# Reading a Nanobody Interface, One Swap at a Time

The target is a GCN5-related N-acetyltransferase from Burkholderiaceae.

Target sequence: MDAAADVVTIRPFERADTAAVLAVWRDAFPNYSAAGAPPHRDPLRSIELKFATQPELFFVAICGGRLVGTLMAGFDGHRGWLYSFGVANDARRLGIGRALLDHAERALATLGCLKINLQVLPGNDDACRFYAALGYRVEERITFGKALPAA

Starting nanobody, numbered straight along the chain: QVQLQESGGGSVQAGGSLKLSCAASGRTSNIFMMGWFRQAPGQDREFVATIFWDGDTDYADSVKGRFTISRDNAKNTGYLQMNSLKPEDTAVYYCAALARSPSVPGTYTIYWGQGTQVTVSS

This is the structural model for those sequences.
Amino acid sequence: MDAAADVVTIRPFERADTAAVLAVWRDAFPNYSAAGAPPHRDPLRSIELKFATQPELFFVAICGGRLVGTLMAGFDGHRGWLYSFGVANDARRLGIGRALLDHAERALATLGCLKINLQVLPGNDDACRFYAALGYRVEERITFGKALPAA
Amino acid sequence: QVQLQESGGGSVQAGGSLKLSCAASGRTSNIFMMGWFRQAPGQDREFVATIFWDGDTDYADSVKGRFTISRDNAKNTGYLQMNSLKPEDTAVYYCAALARSPSVPGTYTIYWGQGTQVTVSS
């Protein structure tokens, strides 16, 4: 019988968190864990690059001493962006995903960000419902992407 | 800080109804989510339903259409109306609340109640 309170702390990523972040991503992003992933989807490279560029916007959620979620936010001077949003299943049940998003939105607002964008793969109805419930709306855009050679 | 007390559990025959209550006391102004979870013997705790500050709700697929979560802000109390109960709904039901810390940025606390037993007979 668990009558105790659990503290949820959302803070910037620290290098010691790396193994725990990868474990969360293996559950949340099956394509991130695939062998032979392209360089722009390599989980370790993604962590290293984010840490080298905007580490203050790489958030982790700690519940009961366990890392249970991540959210990378980005501000490109024009728009905020959300990516690498992975949450352990039990953390989503307790509203920790909403807490991560609340934290990231506040951080972006502090930087002067007035609008946040994100991308969801077609068919991910759960993500669409999650963001819609939090005031995000689908925008019709044609999106282009190009892979660059690894340096 | 926040204490949660469940009530309304009991025994009912399949097809019956029960209404659970979760009364919050203490520093309740910072709560932005209340929810219900359940645990049957030998199983992991299972999500049932949540209600957020903006009134948005979410339900486990197994209870959608049969259970309704609500809250009464004046009484700081959440409710779970359980209709068309089945034997597989038998479990200890726990109330949970997520509260934001006003004084420590990035800190939230999950509070749990003690649980109330629901038993559904064939």

Every structure and every binding outcome here is computed from modeled complexes of the two proteins; none is measured.

## Tyrosine 108 to alanine

Tyr108 sits in CDR3 of the binder. Its backbone hydrogen-bonds with the backbone of the target's Val8, while its side chain packs against Ile10 and Ala99 and hydrogen-bonds to Asp102. What is the effect of swapping tyrosine 108 to alanine on predicted binding?

Result: Negative. The mutant is predicted to bind worse than the starting design, which remains the current lead. The model finds no placement it trusts, so no new contacts can be read. A likely reason is that alanine has neither the aromatic ring nor the hydroxyl that tyrosine brings to this site.

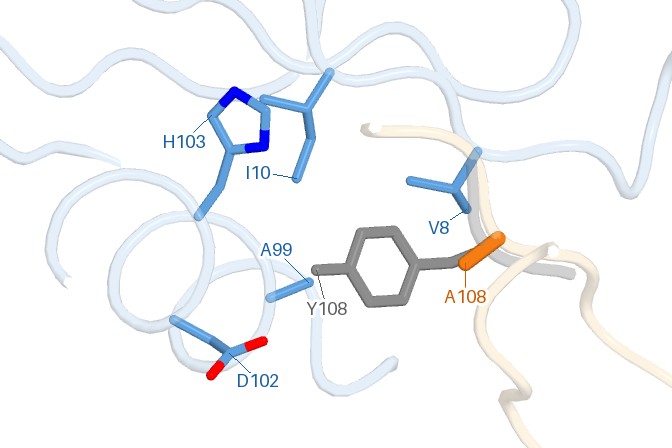
Tyrosine 108 to alanine, with the old side chain in gray, the new one in orange, and target residues Val8, Ile10, Ala99, Asp102 and His103 in blue. In every panel, a dashed line is a polar contact in that particular model; the discussion ignores those that don't recur across predictions.

## Phenylalanine 32 to tyrosine

Phe32, in CDR1, only grazes the target's Ala99. Would swapping phenylalanine 32 to tyrosine tighten or loosen the predicted grip on the target?

Result: Tighten it, and by a large margin in the prediction. The mutant becomes the current lead, so Tyr32 is carried forward. Its side chain now hydrogen-bonds to the backbone of Arg98 and to Asp102, and packs on Arg98 and Ala99. Nearby, the binder's Phe52 gains packing on Gly95. There is a price: the binder's Arg100 loses its salt bridge with Asp102, and Tyr108 loses its hydrogen bond to that same residue. The added hydroxyl probably matters, since it lets an aromatic side chain make polar contacts too.

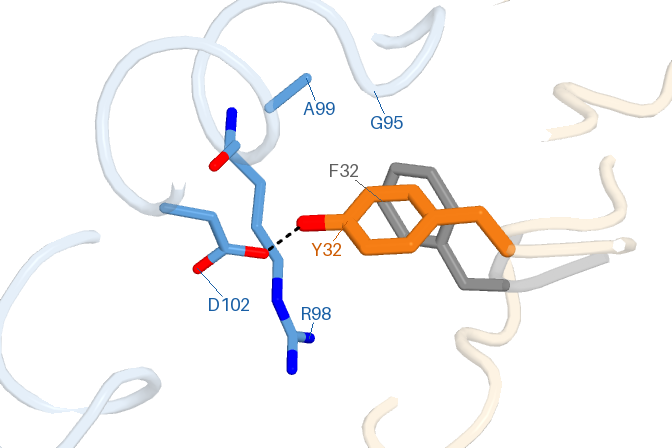
Phenylalanine 32 to tyrosine, shown with target residues Gly95, Arg98, Ala99 and Asp102.

## Tryptophan 53 to glutamate, glycine 106 to arginine, isoleucine 110 to glycine

Three swaps arrive together. Trp53, in CDR2, lightly touches the target's Arg98. Gly106 and Ile110, both in CDR3, share backbone hydrogen bonds with Ile10 and Asp6, and Ile110 also packs on Val8 and Leu94. Does the combination of tryptophan 53 to glutamate, glycine 106 to arginine and isoleucine 110 to glycine help or hurt predicted binding?

Result: Hurts, severely, according to the prediction. The current lead stays. The model again offers no dependable placement, so the new residues' contacts are unknown. Glycine does remove the greasy side chain at 110, which may contribute, but this mutant cannot say which swap is to blame.

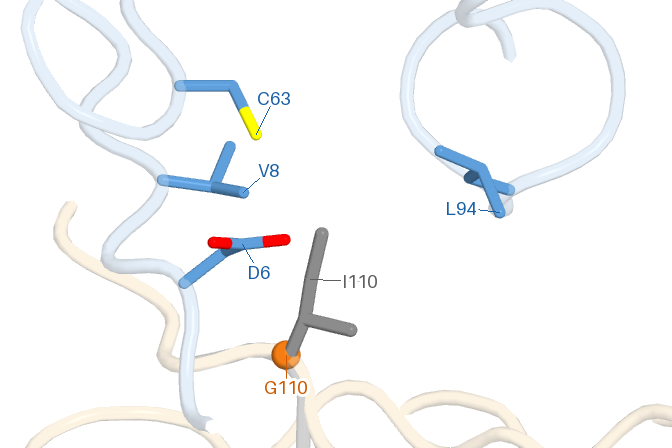
Isoleucine 110 to glycine, one of the three swaps, shown with target residues Asp6, Val8, Cys63 and Leu94.

## Methionine 33 to leucine

Met33, in CDR1, packs against the target's Leu94. Both methionine and leucine are hydrophobic, so this looks like a modest change. Would replacing the current lead with the methionine 33 to leucine mutant improve the predicted hit?

Result: No, a setback, and a large one as predicted. The lead is unchanged. Leu33 makes only light contact with Leu94 and Gly95, and Tyr32 loses its hydrogen bond to Asp102. The binder's Ile110 gains packing on Asp6, and its Lys64 is no longer close to the like-charged Arg129. Leucine's different side-chain shape may fit less well, but these contacts do not fully explain so big a drop.

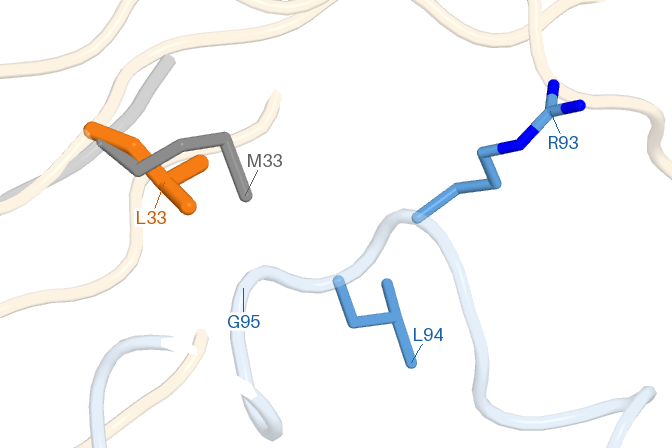
Methionine 33 to leucine, shown with target residues Arg93, Leu94 and Gly95.

## Tyrosine 108 to isoleucine

In the current lead, Tyr108 keeps its backbone hydrogen bond with Val8 and its packing on Ala99. Isoleucine is bulkier than the alanine tried earlier, but it is not aromatic. What does tyrosine 108 to isoleucine do to predicted binding?

Result: Negative, with a far worse prediction than the lead, which stays. No trustworthy placement emerges, so the new contacts stay unknown. Bulk and greasiness alone seem not to replace an aromatic ring with a hydroxyl.

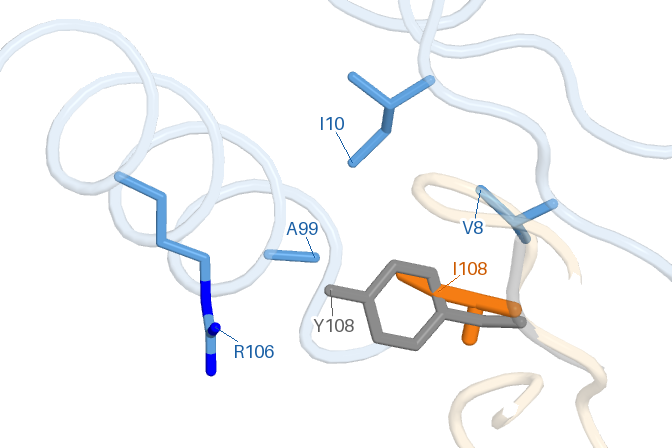
Tyrosine 108 to isoleucine, shown with target residues Val8, Ile10, Ala99 and Arg106.

## Glycine 106 to arginine

Gly106 has no side chain to offer; it meets the target through a backbone hydrogen bond with Ile10. Would glycine 106 to arginine, now on its own, tighten or loosen the predicted grip?

Result: Tighten it, by the model's estimate. The mutant is the new current lead, and Arg106 is carried forward. The backbone hydrogen bond survives, while the new side chain hydrogen-bonds to the backbone of Ile10 and packs on Ile10 and His103. The gain plausibly comes from a long, polar side chain reaching surface that glycine leaves empty.

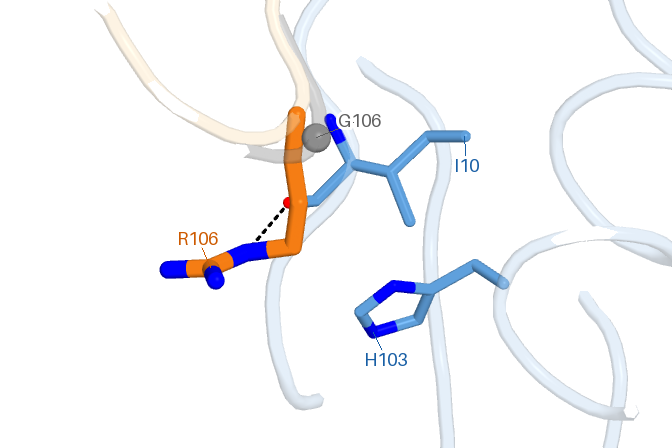
Glycine 106 to arginine, shown with target residues Ile10 and His103.

## Threonine 107 to tyrosine

Thr107, in CDR3, lies between two residues that hold the target, yet makes only light contact with Val7, Val8 and Thr9. Does threonine 107 to tyrosine help or hurt predicted binding?

Result: Hurts, with a much worse prediction. The lead stays. Tyr107 does pack on Thr9, but the neighboring Tyr108 loses its packing on Val8. The larger side chain may disturb its neighbor, so a new contact need not be a net gain.

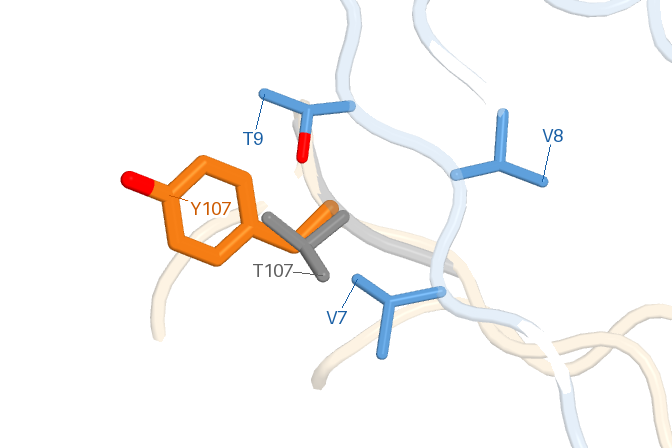
Threonine 107 to tyrosine, shown with target residues Val7, Val8 and Thr9.

## Isoleucine 110 to leucine

Ile110 shares a backbone hydrogen bond with Asp6 and packs on Val8. Leucine has the same size and greasiness but branches differently. Would the isoleucine 110 to leucine mutant be a predicted improvement on the current lead?

Result: Yes, a predicted improvement, and Leu110 joins the current lead. The backbone hydrogen bond remains, but the side chain now packs on Leu94. Elsewhere, the binder's Leu98 gains packing on Val8, and the side chain of Arg45 hydrogen-bonds to the backbone of Asp90. Leucine's shape may simply suit this greasy spot better.

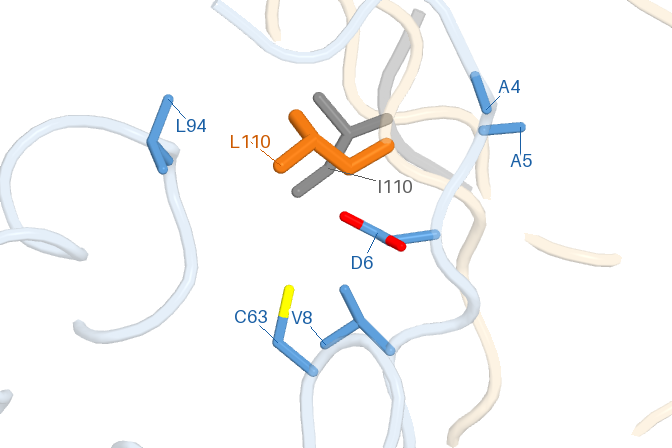
Isoleucine 110 to leucine, shown with target residues Ala4, Ala5, Asp6, Val8, Cys63 and Leu94.

## Tyrosine 32 to glutamine, phenylalanine 52 to tryptophan, leucine 110 to glutamate

Tyr32 hydrogen-bonds to the backbone of Ala99 and to Asp102, and packs on Ala99. Phe52 packs on Gly95 and Arg98. Leu110 packs on Leu94 and shares its backbone hydrogen bond with Asp6. What is the effect of tyrosine 32 to glutamine, phenylalanine 52 to tryptophan and leucine 110 to glutamate together?

Result: Negative, with a far worse predicted outcome; the lead stays. The binder is modeled in a different pose. Gln32 has no lasting contact, Trp52 packs on Leu22, Ala23 and Arg26, and Glu110 merely brushes Ala20. Placing a charge at the greasy 110 position may be costly, but the three effects cannot be separated here.

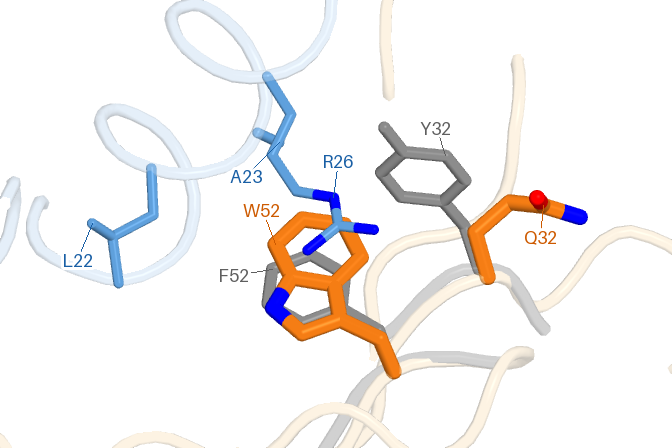
Phenylalanine 52 to tryptophan and tyrosine 32 to glutamine, with the old binder laid onto the new pose and target residues Leu22, Ala23 and Arg26 drawn.

## Tyrosine 32 to proline

Tyr32 still has the hydrogen bonds and packing just described. Would tyrosine 32 to proline, by itself, tighten or loosen the predicted grip?

Result: Loosen it, the model predicts, and the lead stays. Pro32 makes no lasting contact with the target. Leu98 also loses its packing on Val8, and Arg106 its packing on Ile10. Proline has no aromatic ring and no polar side-chain group, which likely explains the lost contacts at 32.

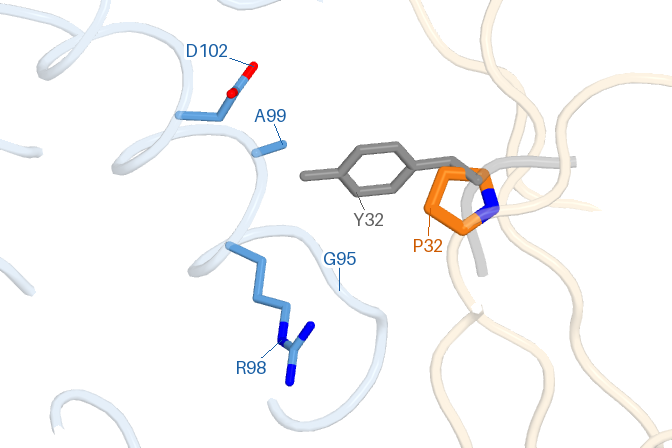
Tyrosine 32 to proline, shown with target residues Gly95, Arg98, Ala99 and Asp102.

## Phenylalanine 52 to serine, arginine 106 to lysine, tyrosine 108 to phenylalanine

Phe52 packs on Gly95 and Arg98. Arg106 packs on Ile10 and His103, and Tyr108 packs on Ala99 and hydrogen-bonds to His103; both also keep their backbone hydrogen bonds. Does combining phenylalanine 52 to serine, arginine 106 to lysine and tyrosine 108 to phenylalanine help or hurt predicted binding?

Result: Hurts, by a wide predicted margin, so the lead stays. Ser52 hydrogen-bonds to Arg98 but no longer packs there. Lys106 keeps His103 but not Ile10, and Phe108 keeps Ala99 but not the hydrogen bond to His103. Tyr32 and Leu98 lose contacts as well. Each swap gives something up, and the blame cannot be divided.

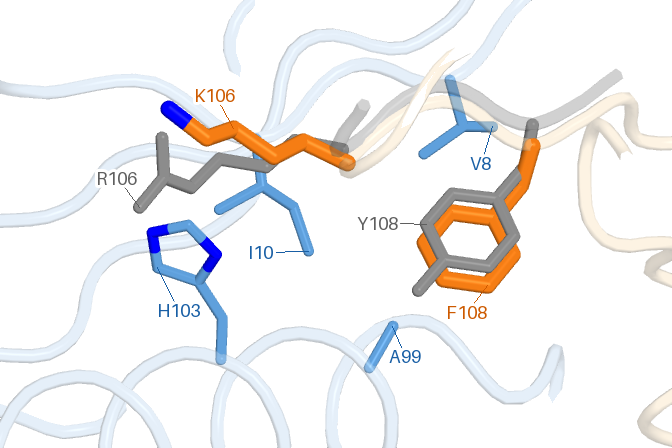
Tyrosine 108 to phenylalanine and arginine 106 to lysine, shown with target residues Val8, Ile10, Ala99 and His103.

## Threonine 109 to glutamate

Thr109, in CDR3, packs on the target's Ala5, close to Asp6. Would the threonine 109 to glutamate mutant be a predicted improvement on the current lead?

Result: No, a predicted setback; the lead stays. Glu109 trades the Ala5 packing for a faint touch on Asp6, and Arg106 loses its packing on Ile10. Two negative charges near each other are probably unfavorable.

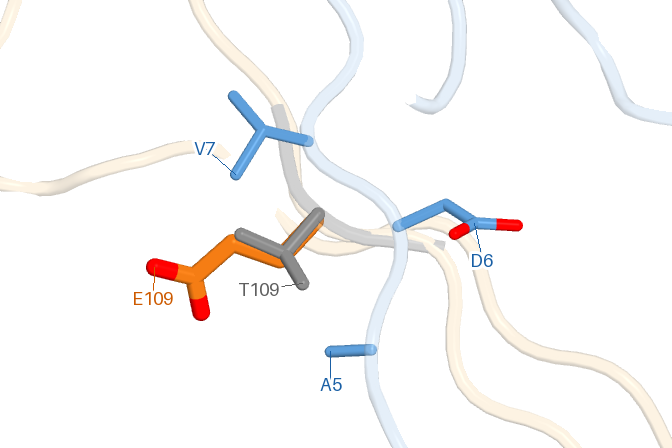
Threonine 109 to glutamate, shown with target residues Ala5, Asp6 and Val7.

## Tyrosine 108 to valine

Tyr108 still holds Val8 through its backbone, Ala99 by packing and His103 by a hydrogen bond. What does tyrosine 108 to valine do to predicted binding?

Result: Negative, and far worse than the lead in the prediction. The lead stays. No reliable placement is found, so valine's contacts are unknown. Like alanine and isoleucine, valine lacks both ring and hydroxyl.

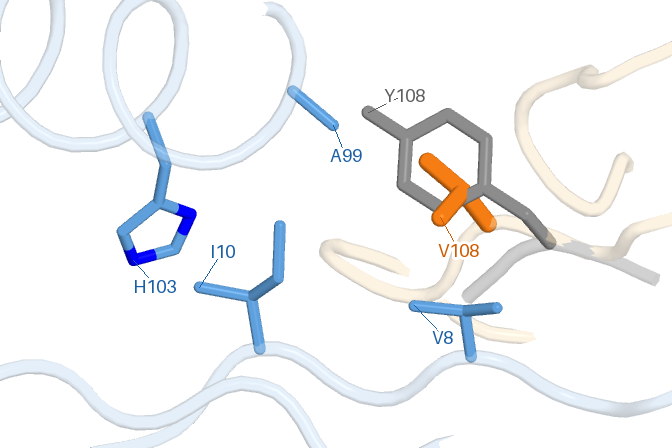
Tyrosine 108 to valine, shown with target residues Val8, Ile10, Ala99 and His103.

## Aspartate 54 to threonine

Asp54, in CDR2, forms a salt bridge with the target's Arg98, as does the binder's Asp56. Would aspartate 54 to threonine tighten or loosen the predicted grip?

Result: Neither, likely; the two are predicted to bind about equally, and the lead stays. Thr54 replaces the salt bridge with a hydrogen bond to Arg98. That polar contact, with Asp56 still available, may make up for the lost charge.

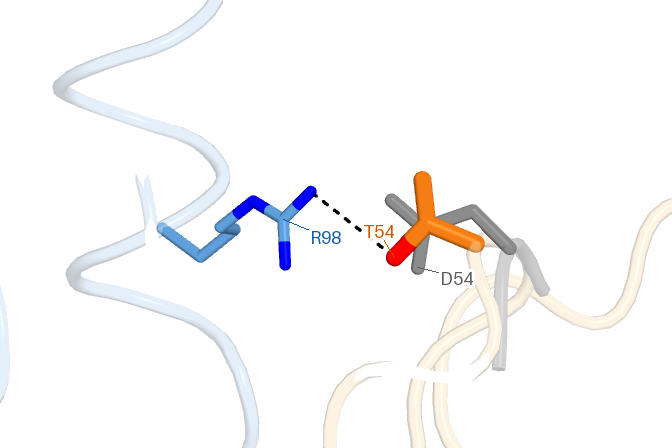
Aspartate 54 to threonine, shown with target residue Arg98.

## Phenylalanine 52 to tyrosine, aspartate 56 to isoleucine, threonine 107 to valine

Phe52 packs on Gly95 and Arg98, Asp56 forms its salt bridge with Arg98, and Thr107 lightly touches Val7, Val8 and Thr9. Do phenylalanine 52 to tyrosine, aspartate 56 to isoleucine and threonine 107 to valine, taken together, help or hurt predicted binding?

Result: Helps, the prediction says, and all three swaps enter the current lead. Tyr52 keeps the old packing, Val107 keeps the same light touches, and Ile56 gives up the salt bridge to pack on Ala133. Thr109 loses its packing on Ala5. A greasy side chain suits Ala133, but the gain belongs to the trio, not to any one swap.

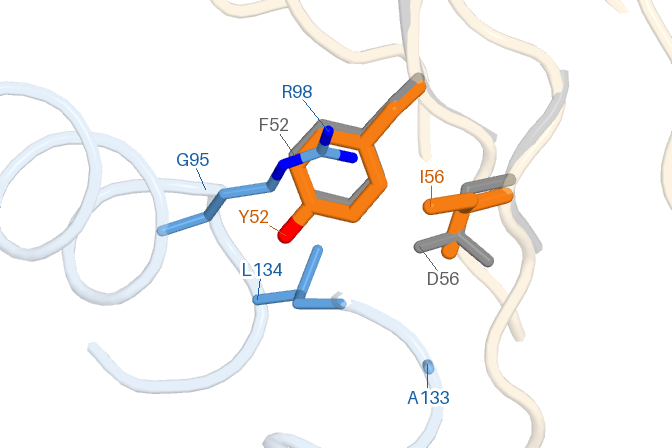
Phenylalanine 52 to tyrosine and aspartate 56 to isoleucine, shown with target residues Gly95, Arg98, Ala133 and Leu134.

## Tyrosine 32 to glutamine

Tyr32 now hydrogen-bonds to the backbone of Arg98 and Ala99 and to Asp102, and packs on Ala99. Would the tyrosine 32 to glutamine mutant, with no other swap, be a predicted improvement on the current lead?

Result: No, a predicted setback, and the lead stays. Gln32 settles into no lasting contact, although the binder's Gln114 gains packing on Ala3. Glutamine is polar but not aromatic, and polarity alone seems not to be enough here.

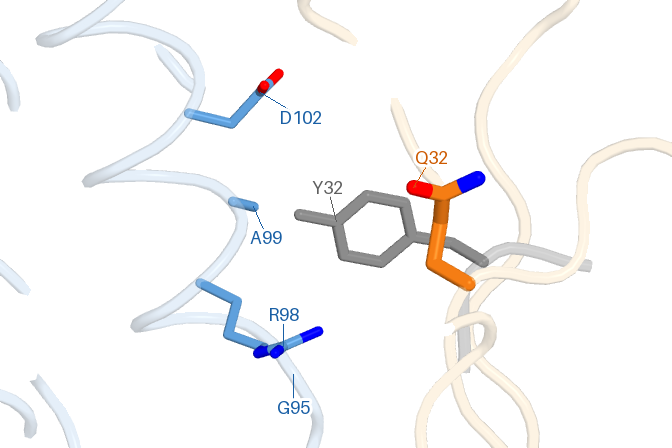
Tyrosine 32 to glutamine, shown with target residues Gly95, Arg98, Ala99 and Asp102.

## The final design

The best design overall is the lead that survives this last comparison. It carries Tyr32, Tyr52, Ile56, Arg106, Val107 and Leu110, and is predicted to bind far better than the starting nanobody.

Final nanobody: QVQLQESGGGSVQAGGSLKLSCAASGRTSNIYMMGWFRQAPGQDREFVATIYWDGITDYADSVKGRFTISRDNAKNTGYLQMNSLKPEDTAVYYCAALARSPSVPRVYTLYWGQGTQVTVSS

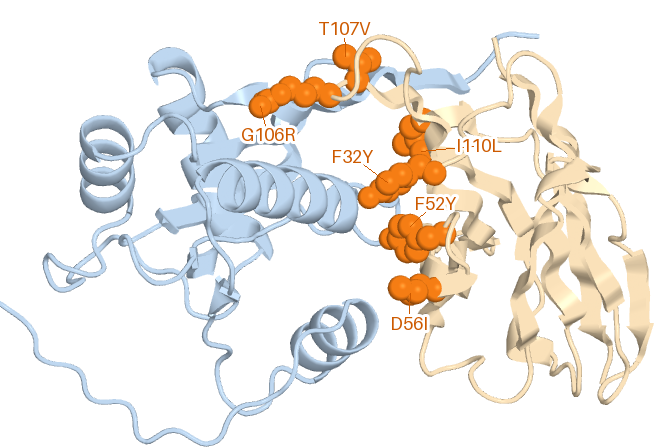
The whole final complex, with the target in pale blue, the binder in pale orange, and side chains that differ from the start as orange spheres.

## What this target wants from a binder

The predictions favor tyrosine at binder positions 32 and 108. At 32, it outdoes phenylalanine, proline and glutamine in separate tests, apparently by joining packing on Ala99 with hydrogen bonds. At 108, alanine, isoleucine and valine all fare worse; phenylalanine is tested only alongside other swaps, so the hydroxyl's own worth is unsettled.

Along the target strand holding Asp6, Val8 and Ile10, CDR3 residues 110, 108 and 106 make backbone hydrogen bonds. Their side chains need different things: leucine is favored at 110, near Leu94, and arginine over glycine at 106. Glycine and glutamate at 110, and lysine at 106, appear only in losing combinations, so doubt remains about each.

Met33 is best kept, since even leucine is predicted to be much worse. Near Arg98, an acidic or polar residue at 54 seems acceptable, and an aromatic at 52 fits the better designs. Isoleucine at 56 is promising but untested alone.

The predictions advise against a bulky tyrosine at 107 and a negative charge at 109, beside Asp6. More broadly, they favor keeping the contacts that already hold the strand, and judging a swap by what its neighbors lose as well as by what it gains.